The target was the copper chaperone CopZ from the Terrabacteria group: MENAVIHVNGMSCQHCVNAVTNAVGALSGVSDVKVDLKAKTATVDFDKDKVTLDKIKAAIEDQGYDVV

The starting binder was a nanobody, numbered sequentially along its chain: QVQLVESGGGLVQAGGSLRLACIASGRSVSDLNMAWFRQAPGKEREFVAAILFIGGDTYYGESVKGRFTISRDNAKNTVYLQMNRLKPEDTAVYFCAAAESFSRRTEEPEKYDFWGQGTQVTVSS

Computed backbone of the complex, before any changes:
Amino acid sequence: MENAVIHVNGMSCQHCVNAVTNAVGALSGVSDVKVDLKAKTATVDFDKDKVTLDKIKAAIEDQGYDVV
Amino acid sequence: QVQLVESGGGLVQAGGSLRLACIASGRSVSDLNMAWFRQAPGKEREFVAAILFIGGDTYYGESVKGRFTISRDNAKNTVYLQMNRLKPEDTAVYFCAAAESFSRRTEEPEKYDFWGQGTQVTVSS
């Protein structure tokens, strides 16, 4: 189980938090998603054998946000 | 900021059924992981059931699997616990819990941010 803190630009409200949480949490292999709107981060626990960090970042970008 | 109010507890004969309700306010249950825990006198708090807001997956403690069902009614902002084939060992205070962050580690009480006051369930022989 891996932990990553992903910096996400463009999040401004709870709707943004919900969108990122749902997109990342739906990925097979993701066990925990915590989005901090103030810090502009998504903290993700995931199984590296089931999902890659790049796929997680892509899911965030698909919602319209920039991953730093 | 999320408030949880349990209801539906009471006294029931062994073999009977009860349905607990947990009414949430402050946030939609469609955005919360929701769970039930229970605690009998002199015992540690025990995981009962959870329903996830992403995917709708449900999880059950081994002692209740097959007898209890957790469900969600988004229109009423309510989560239910249907308890069938009740046993004296099910006697406890039942707590509703909610988490704003998503986690599949549903059995860990520290993953839940908000807790109700609890409702007593007593199963007589």

All structures and binding effects described here came from computation, not measurement.

The first mutant, Val29Pro/Leu32Phe, was predicted to bind less well than the starting design. Neither of these positions in the binder's CDR1 loop made steady contact with the target before or after mutation, so the contacts did not explain the loss.

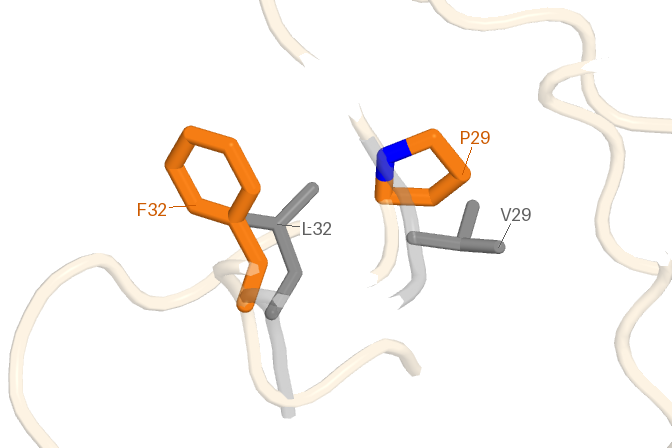
Val29Pro/Leu32Phe, with old side chains in gray and new ones in orange; target residues, blue in close-ups, were too distant to be drawn. Here and below, any dashes link polar atoms that lie close in one sampled model; a bond that most other predictions lack is treated as absent in the text.

Ser28Glu/Val29Pro/Leu32Phe left the modelled hold on the target far looser than that of the starting design. None of the three positions engaged the target in either form. Adding Ser28Glu appeared to deepen the loss in this background, for no evident reason.

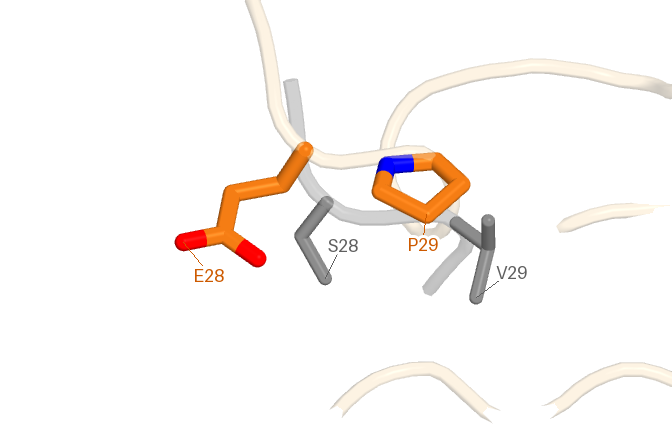
Ser28Glu and Val29Pro, with no target residue near enough to be drawn.

The computed effect of Leu32Phe alone was a reduction in binding. Like the leucine it replaced, the aromatic ring found no steady partner on the target, and the starting design remained the current lead.

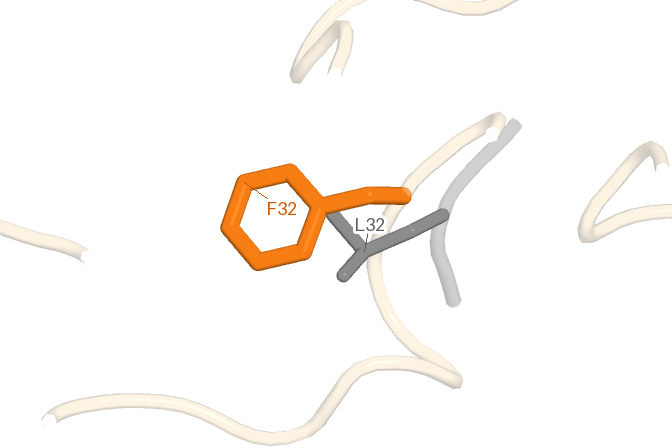
Leu32Phe, with no target residue within drawing range.

The binder bearing Val29Pro/Asp31Ile/Leu32Phe was predicted to stick better than the starting design and became the current lead. Its Phe32 now lay against Asn18 and Thr21 of the target helix, and its Ser30 gained a hydrogen bond to target Asn18, while its Phe53 left target Thr21. Binder Asp31 had grazed target Asn18, whereas neither Ile31 nor Pro29 made steady contact. Only Asp31Ile separated this mutant from the first, suggesting that replacing the acid with a hydrophobic residue let the neighboring side chains settle onto the helix.

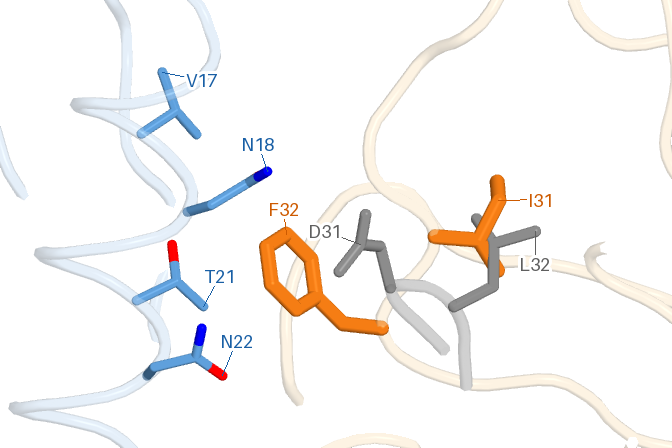
Leu32Phe and Asp31Ile beside target Val17, Asn18, Thr21 and Asn22.

With Phe102Lys/Ser103Trp, in CDR3, the predicted hold was far looser, and no reliable bound pose emerged. In the current lead, Phe102 rested against target Gly25, Ser31 and Val33 and paired its backbone with that of Val33, while Ser103 hydrogen-bonded to target Asp32. A charge in the ring's place and a bulky indole in the hydroxyl's place could each have disrupted this arrangement.

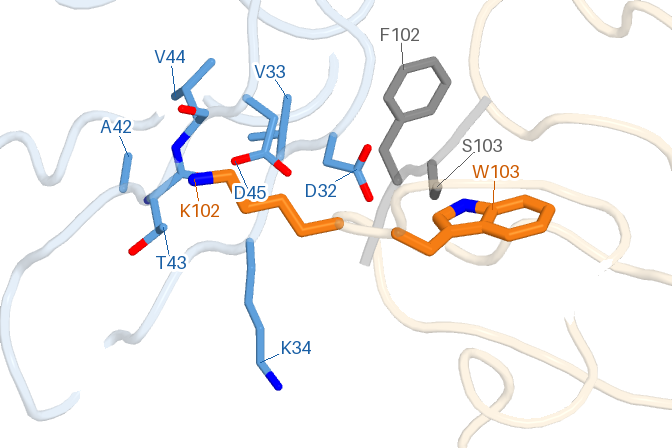
Phe102Lys/Ser103Trp laid onto the earlier pose, near target Asp32, Val33, Lys34 and Asp45.

For Phe32Trp/Phe102Arg, the prediction was greatly reduced binding. The mutant could not be placed on the target with confidence, so its contacts were unknown. It had replaced both the ring lying on target Asn18 and Thr21 and the ring between target Gly25 and Val33, and either change might have been responsible.

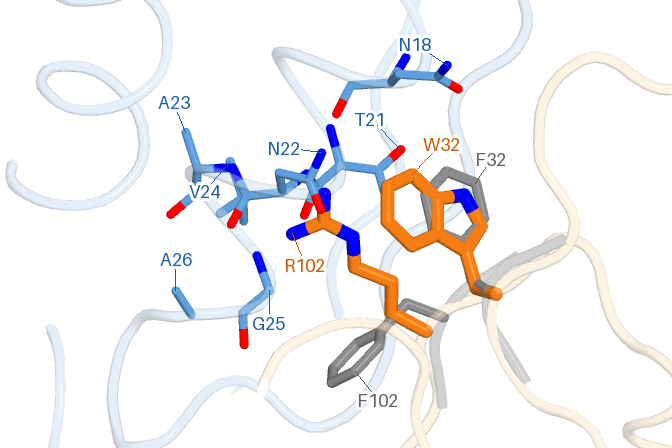
Phe32Trp/Phe102Arg laid onto the earlier pose, near target Asn18, Thr21, Asn22 and Gly25.

Ser30Gly left the modelled hold about as it was. The serine hydroxyl had formed hydrogen bonds to target Gln14 and Asn18, which glycine only brushed. These bonds apparently contributed little net strength, as is common for polar groups that water can satisfy equally well. The current lead kept Ser30.

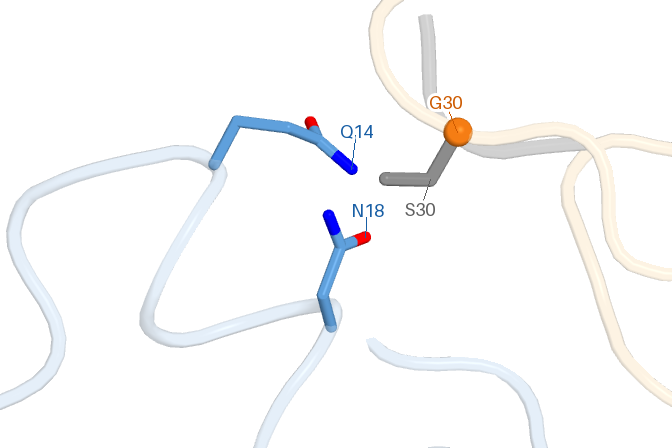
Ser30Gly beside target Gln14 and Asn18.

The predicted effect of Ser103Thr/Lys111Leu, judged against the current lead, was a large reduction in binding. Thr103 preserved the hydrogen bond to target Asp32, but Leu111 lost the lysine's salt bridge to the same carboxylate and made no steady contact instead. The missing charge pair was the likelier cause, although a cost from threonine's extra methyl group could not be excluded.

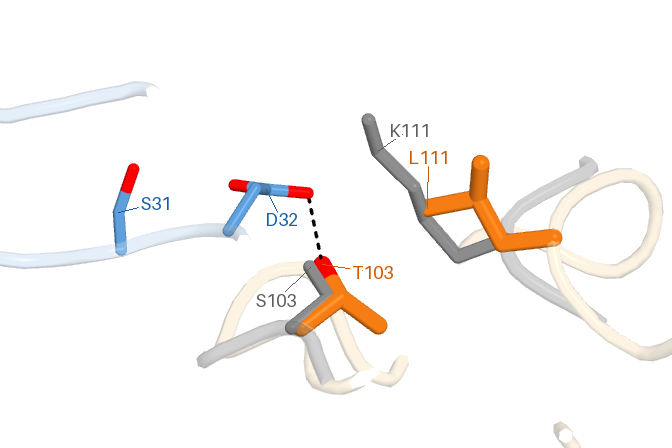
Ser103Thr/Lys111Leu beside target Ser31 and Asp32.

The binder bearing Phe102Leu/Ser103Thr/Lys111Ala was expected to stick far worse than the current lead, and it yielded no dependable pose. The mutations shrank the side chain that had lain against target Gly25, Ser31 and Val33 and altered two partners of target Asp32. Lost packing and lost charge were both plausible causes.

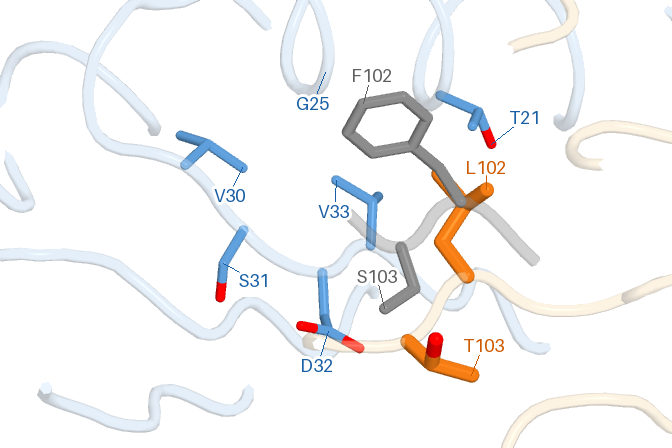
Phe102Leu and Ser103Thr laid onto the earlier pose, near target Gly25, Ser31, Asp32 and Val33.

With Gly55Asp, in CDR2, the computed hold was tighter, and this mutant became the current lead. Neither glycine nor aspartate touched the target steadily. Elsewhere, binder Phe32 reached target Val17 and binder Phe102 reached target Asp32, while binder Ile54 lost target Thr21 and binder Arg104 gave up its hydrogen bond to the target Val30 backbone and its packing against target Ser31. The benefit was presumably indirect, perhaps arising from a less flexible loop.

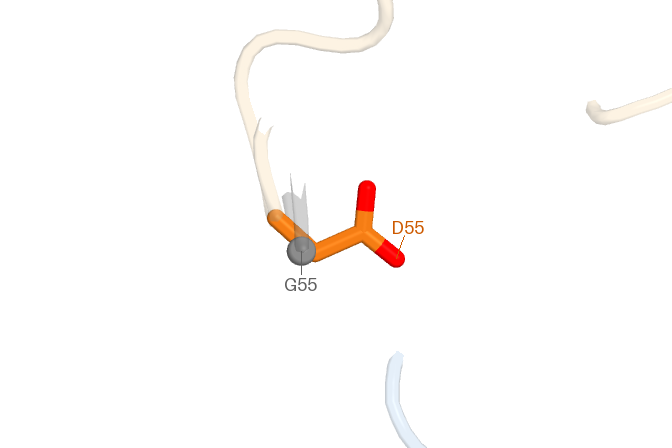
Gly55Asp, with no target residue close enough to be shown.

Ser30Ile/Ile54Leu/Ala99Ser was predicted to reduce binding. Ile30 exchanged a hydrogen bond to target Asn18 for packing against target Gln14 and Asn18. Leu54 met target Asn22 and Gly25 as isoleucine had, and position 99 stayed out of contact. Binder Phe32 lost target Asn18 and binder Phe102 lost target Asp32, suggesting poorer seating of both rings, although no single mutation could be blamed.

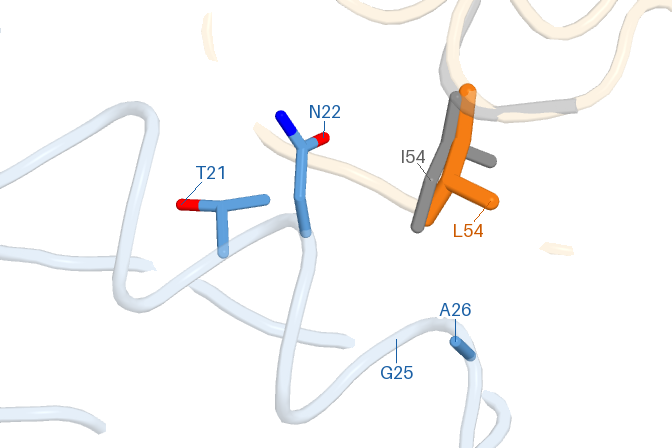
Ile54Leu beside target Thr21, Asn22, Gly25 and Ala26.

Pro29Thr/Ser103Tyr left the predicted hold far looser, with no trustworthy pose. In the current lead, Pro29 leaned on target Gln14 and Ser103 bonded to target Asp32. Tyrosine also carries a hydroxyl, but at the far end of a large ring, where it probably could not stand in for that of serine.

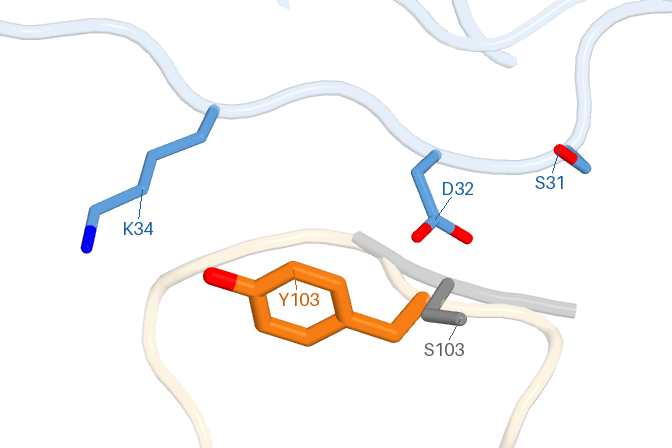
Ser103Tyr beside target Ser31, Asp32 and Lys34.

The computed effect of Ser28Glu/Glu100Ala on binding was an improvement, and both mutations entered the current lead. Glu28 lay against target Gln14, which the shorter serine had not steadily reached. Binder Ser30 also gained packing against that glutamine, and binder Arg104 regained it against target Ser31. Position 100 made no steady contact in either form. The two contributions were not separated, and because Ser28Glu had accompanied a large loss earlier, any benefit from it probably depended on the surrounding sequence.

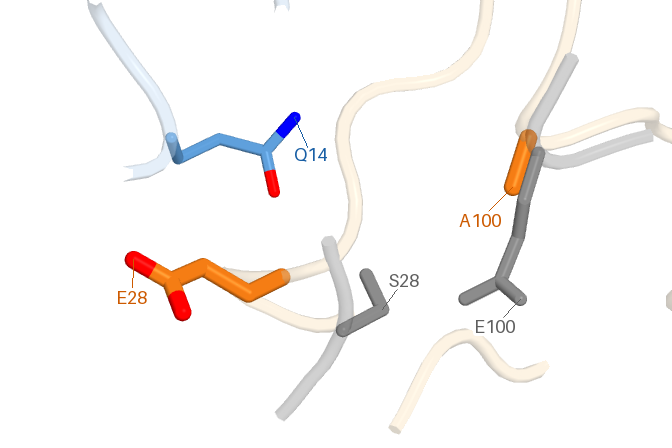
Ser28Glu/Glu100Ala with target Gln14.

The binder bearing Pro29Ile was predicted to stick far worse than the current lead. Proline had only skimmed target Gln14 and isoleucine made no steady contact, yet binder Glu28 and Ser30 both lost their grip on that glutamine. New contacts from binder Phe53 to target Thr21 and from binder Arg104 to the target Gly25 backbone did not compensate. Proline restricts the backbone and may have held this version of CDR1 in shape.

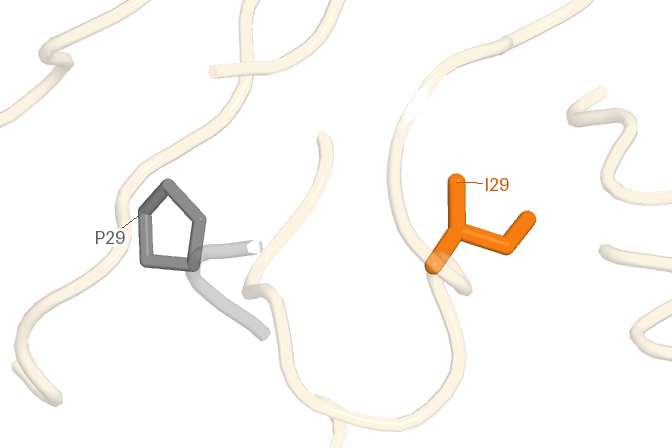
Pro29Ile, with the old binder laid onto the new pose and no target residue near enough to be drawn.

With Ser103Phe, the modelled hold was far looser. The hydrogen bond to target Asp32 disappeared, and the ring made only glancing contact with target Ser31 and Asp32. Binder Ser30 also lost its hydrogen bond to target Gln14, binder Phe32 left target Val17, and binder Ile54 shifted from target Asn22 to Thr21. This single mutation suggested that the site needed a small polar residue, consistent with the tryptophan and tyrosine mutants.

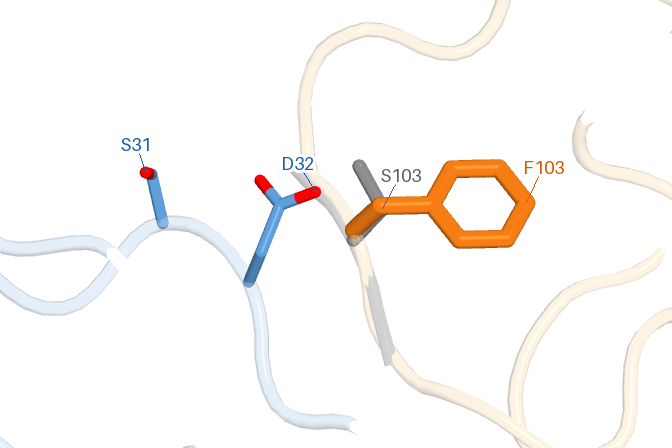
Ser103Phe beside target Ser31 and Asp32.

For Pro29Ser/Ser101Leu/Phe102Trp, the prediction was much weaker binding. Trp102 kept the phenylalanine's contacts and added target Thr21, Leu101 still lay against target Lys34, and binder Ser103 and Arg104 gained hydrogen bonds to the target backbone. However, although Ser29 still grazed target Gln14, binder Glu28 and Ser30 lost their contacts with it. The resemblance to Pro29Ile pointed to the missing proline, without clearing the other two mutations.

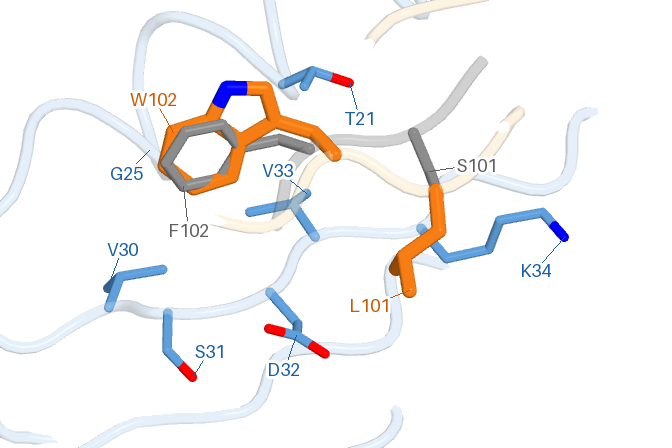
Phe102Trp and Ser101Leu beside target Thr21, Gly25, Val33 and Lys34.

Glu28Ile/Arg104Tyr left the computed hold far looser than that of the current lead. Ile28 lost the glutamate's contact with target Gln14. Tyr104 retained both the backbone hydrogen bond and the packing with target Ser31, but binder Phe102 withdrew from target Ser31 and Asp32. Either region could have caused the loss, as could removing a positive charge near the target's acidic strand.

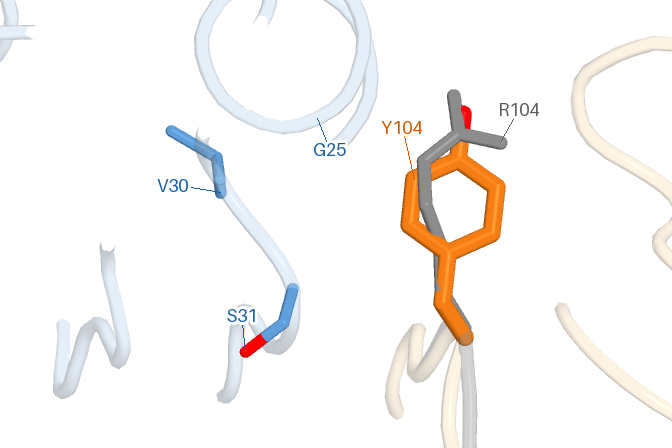
Arg104Tyr beside target Gly25, Val30 and Ser31.

The predicted effect of Phe102Tyr/Arg104Lys was a reduction in binding. These conservative mutations kept the backbone hydrogen bonds to target Val33 and Ser31 and most of the packing. However, Tyr102 no longer lay against target Asp32, and binder Phe32 lost target Val17, suggesting that even similar side chains disturbed the fit.

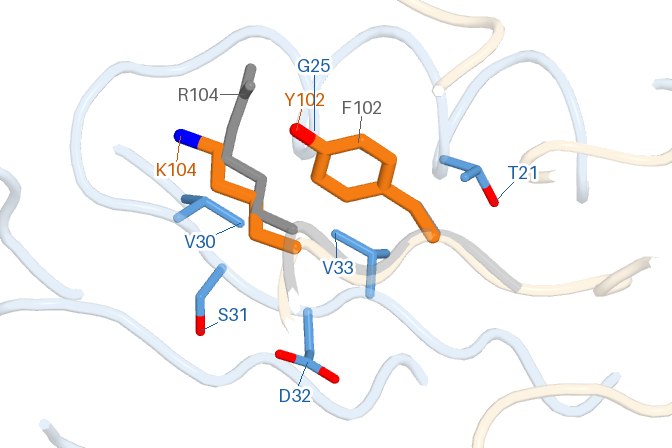
Phe102Tyr/Arg104Lys beside target Gly25, Ser31, Asp32 and Val33.

The best design overall carried Ser28Glu/Val29Pro/Asp31Ile/Leu32Phe/Gly55Asp/Glu100Ala. Its interface was modelled with confidence, and it was predicted to bind far better than the starting nanobody.

Its sequence was: QVQLVESGGGLVQAGGSLRLACIASGREPSIFNMAWFRQAPGKEREFVAAILFIDGDTYYGESVKGRFTISRDNAKNTVYLQMNRLKPEDTAVYFCAAAASFSRRTEEPEKYDFWGQGTQVTVSS

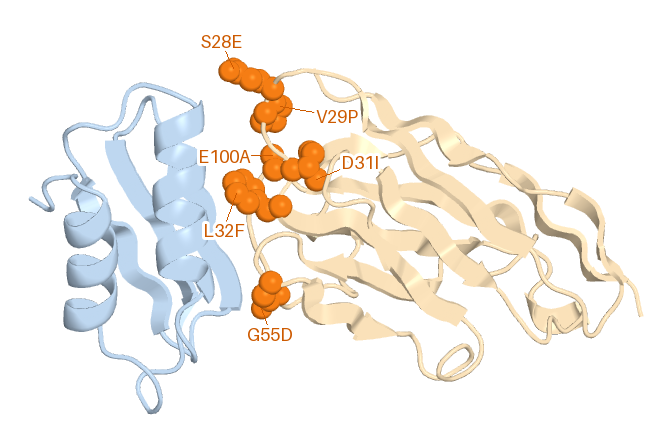
The final complex, with the target in pale blue, the binder in pale orange and the side chains that differ from the start as orange spheres.

Taken together, the predictions favored a binder that engaged both the helix of CopZ and the neighboring strand. At the strand, binder Phe102 and Arg104 paired their backbones with target Val33 and Ser31, and binder Ser101 rested on target Lys34. Target Asp32 was met by the small hydroxyl of binder Ser103 and the positive charges of binder Arg105 and Lys111, with Arg105 also bridging to target Asp45. At the helix, the favored binder placed aromatic Phe32 over target Val17, Asn18 and Thr21, aliphatic Ile54 over target Asn22, Gly25 and Ala26, and Glu28 against target Gln14. Binder Pro29, Ile31 and Asp55 appeared to help indirectly, with Pro29 and Phe32 favored only once Ile31 was present, while position 30 tolerated glycine.

The predictions disfavored bulky rings at binder position 103 and removal of Pro29 from the remodelled CDR1. Every mutant that replaced binder Phe102, Arg104 or Lys111 also fared worse, although none of these was changed alone, so the best-supported choice was to keep that phenyl ring and both basic side chains.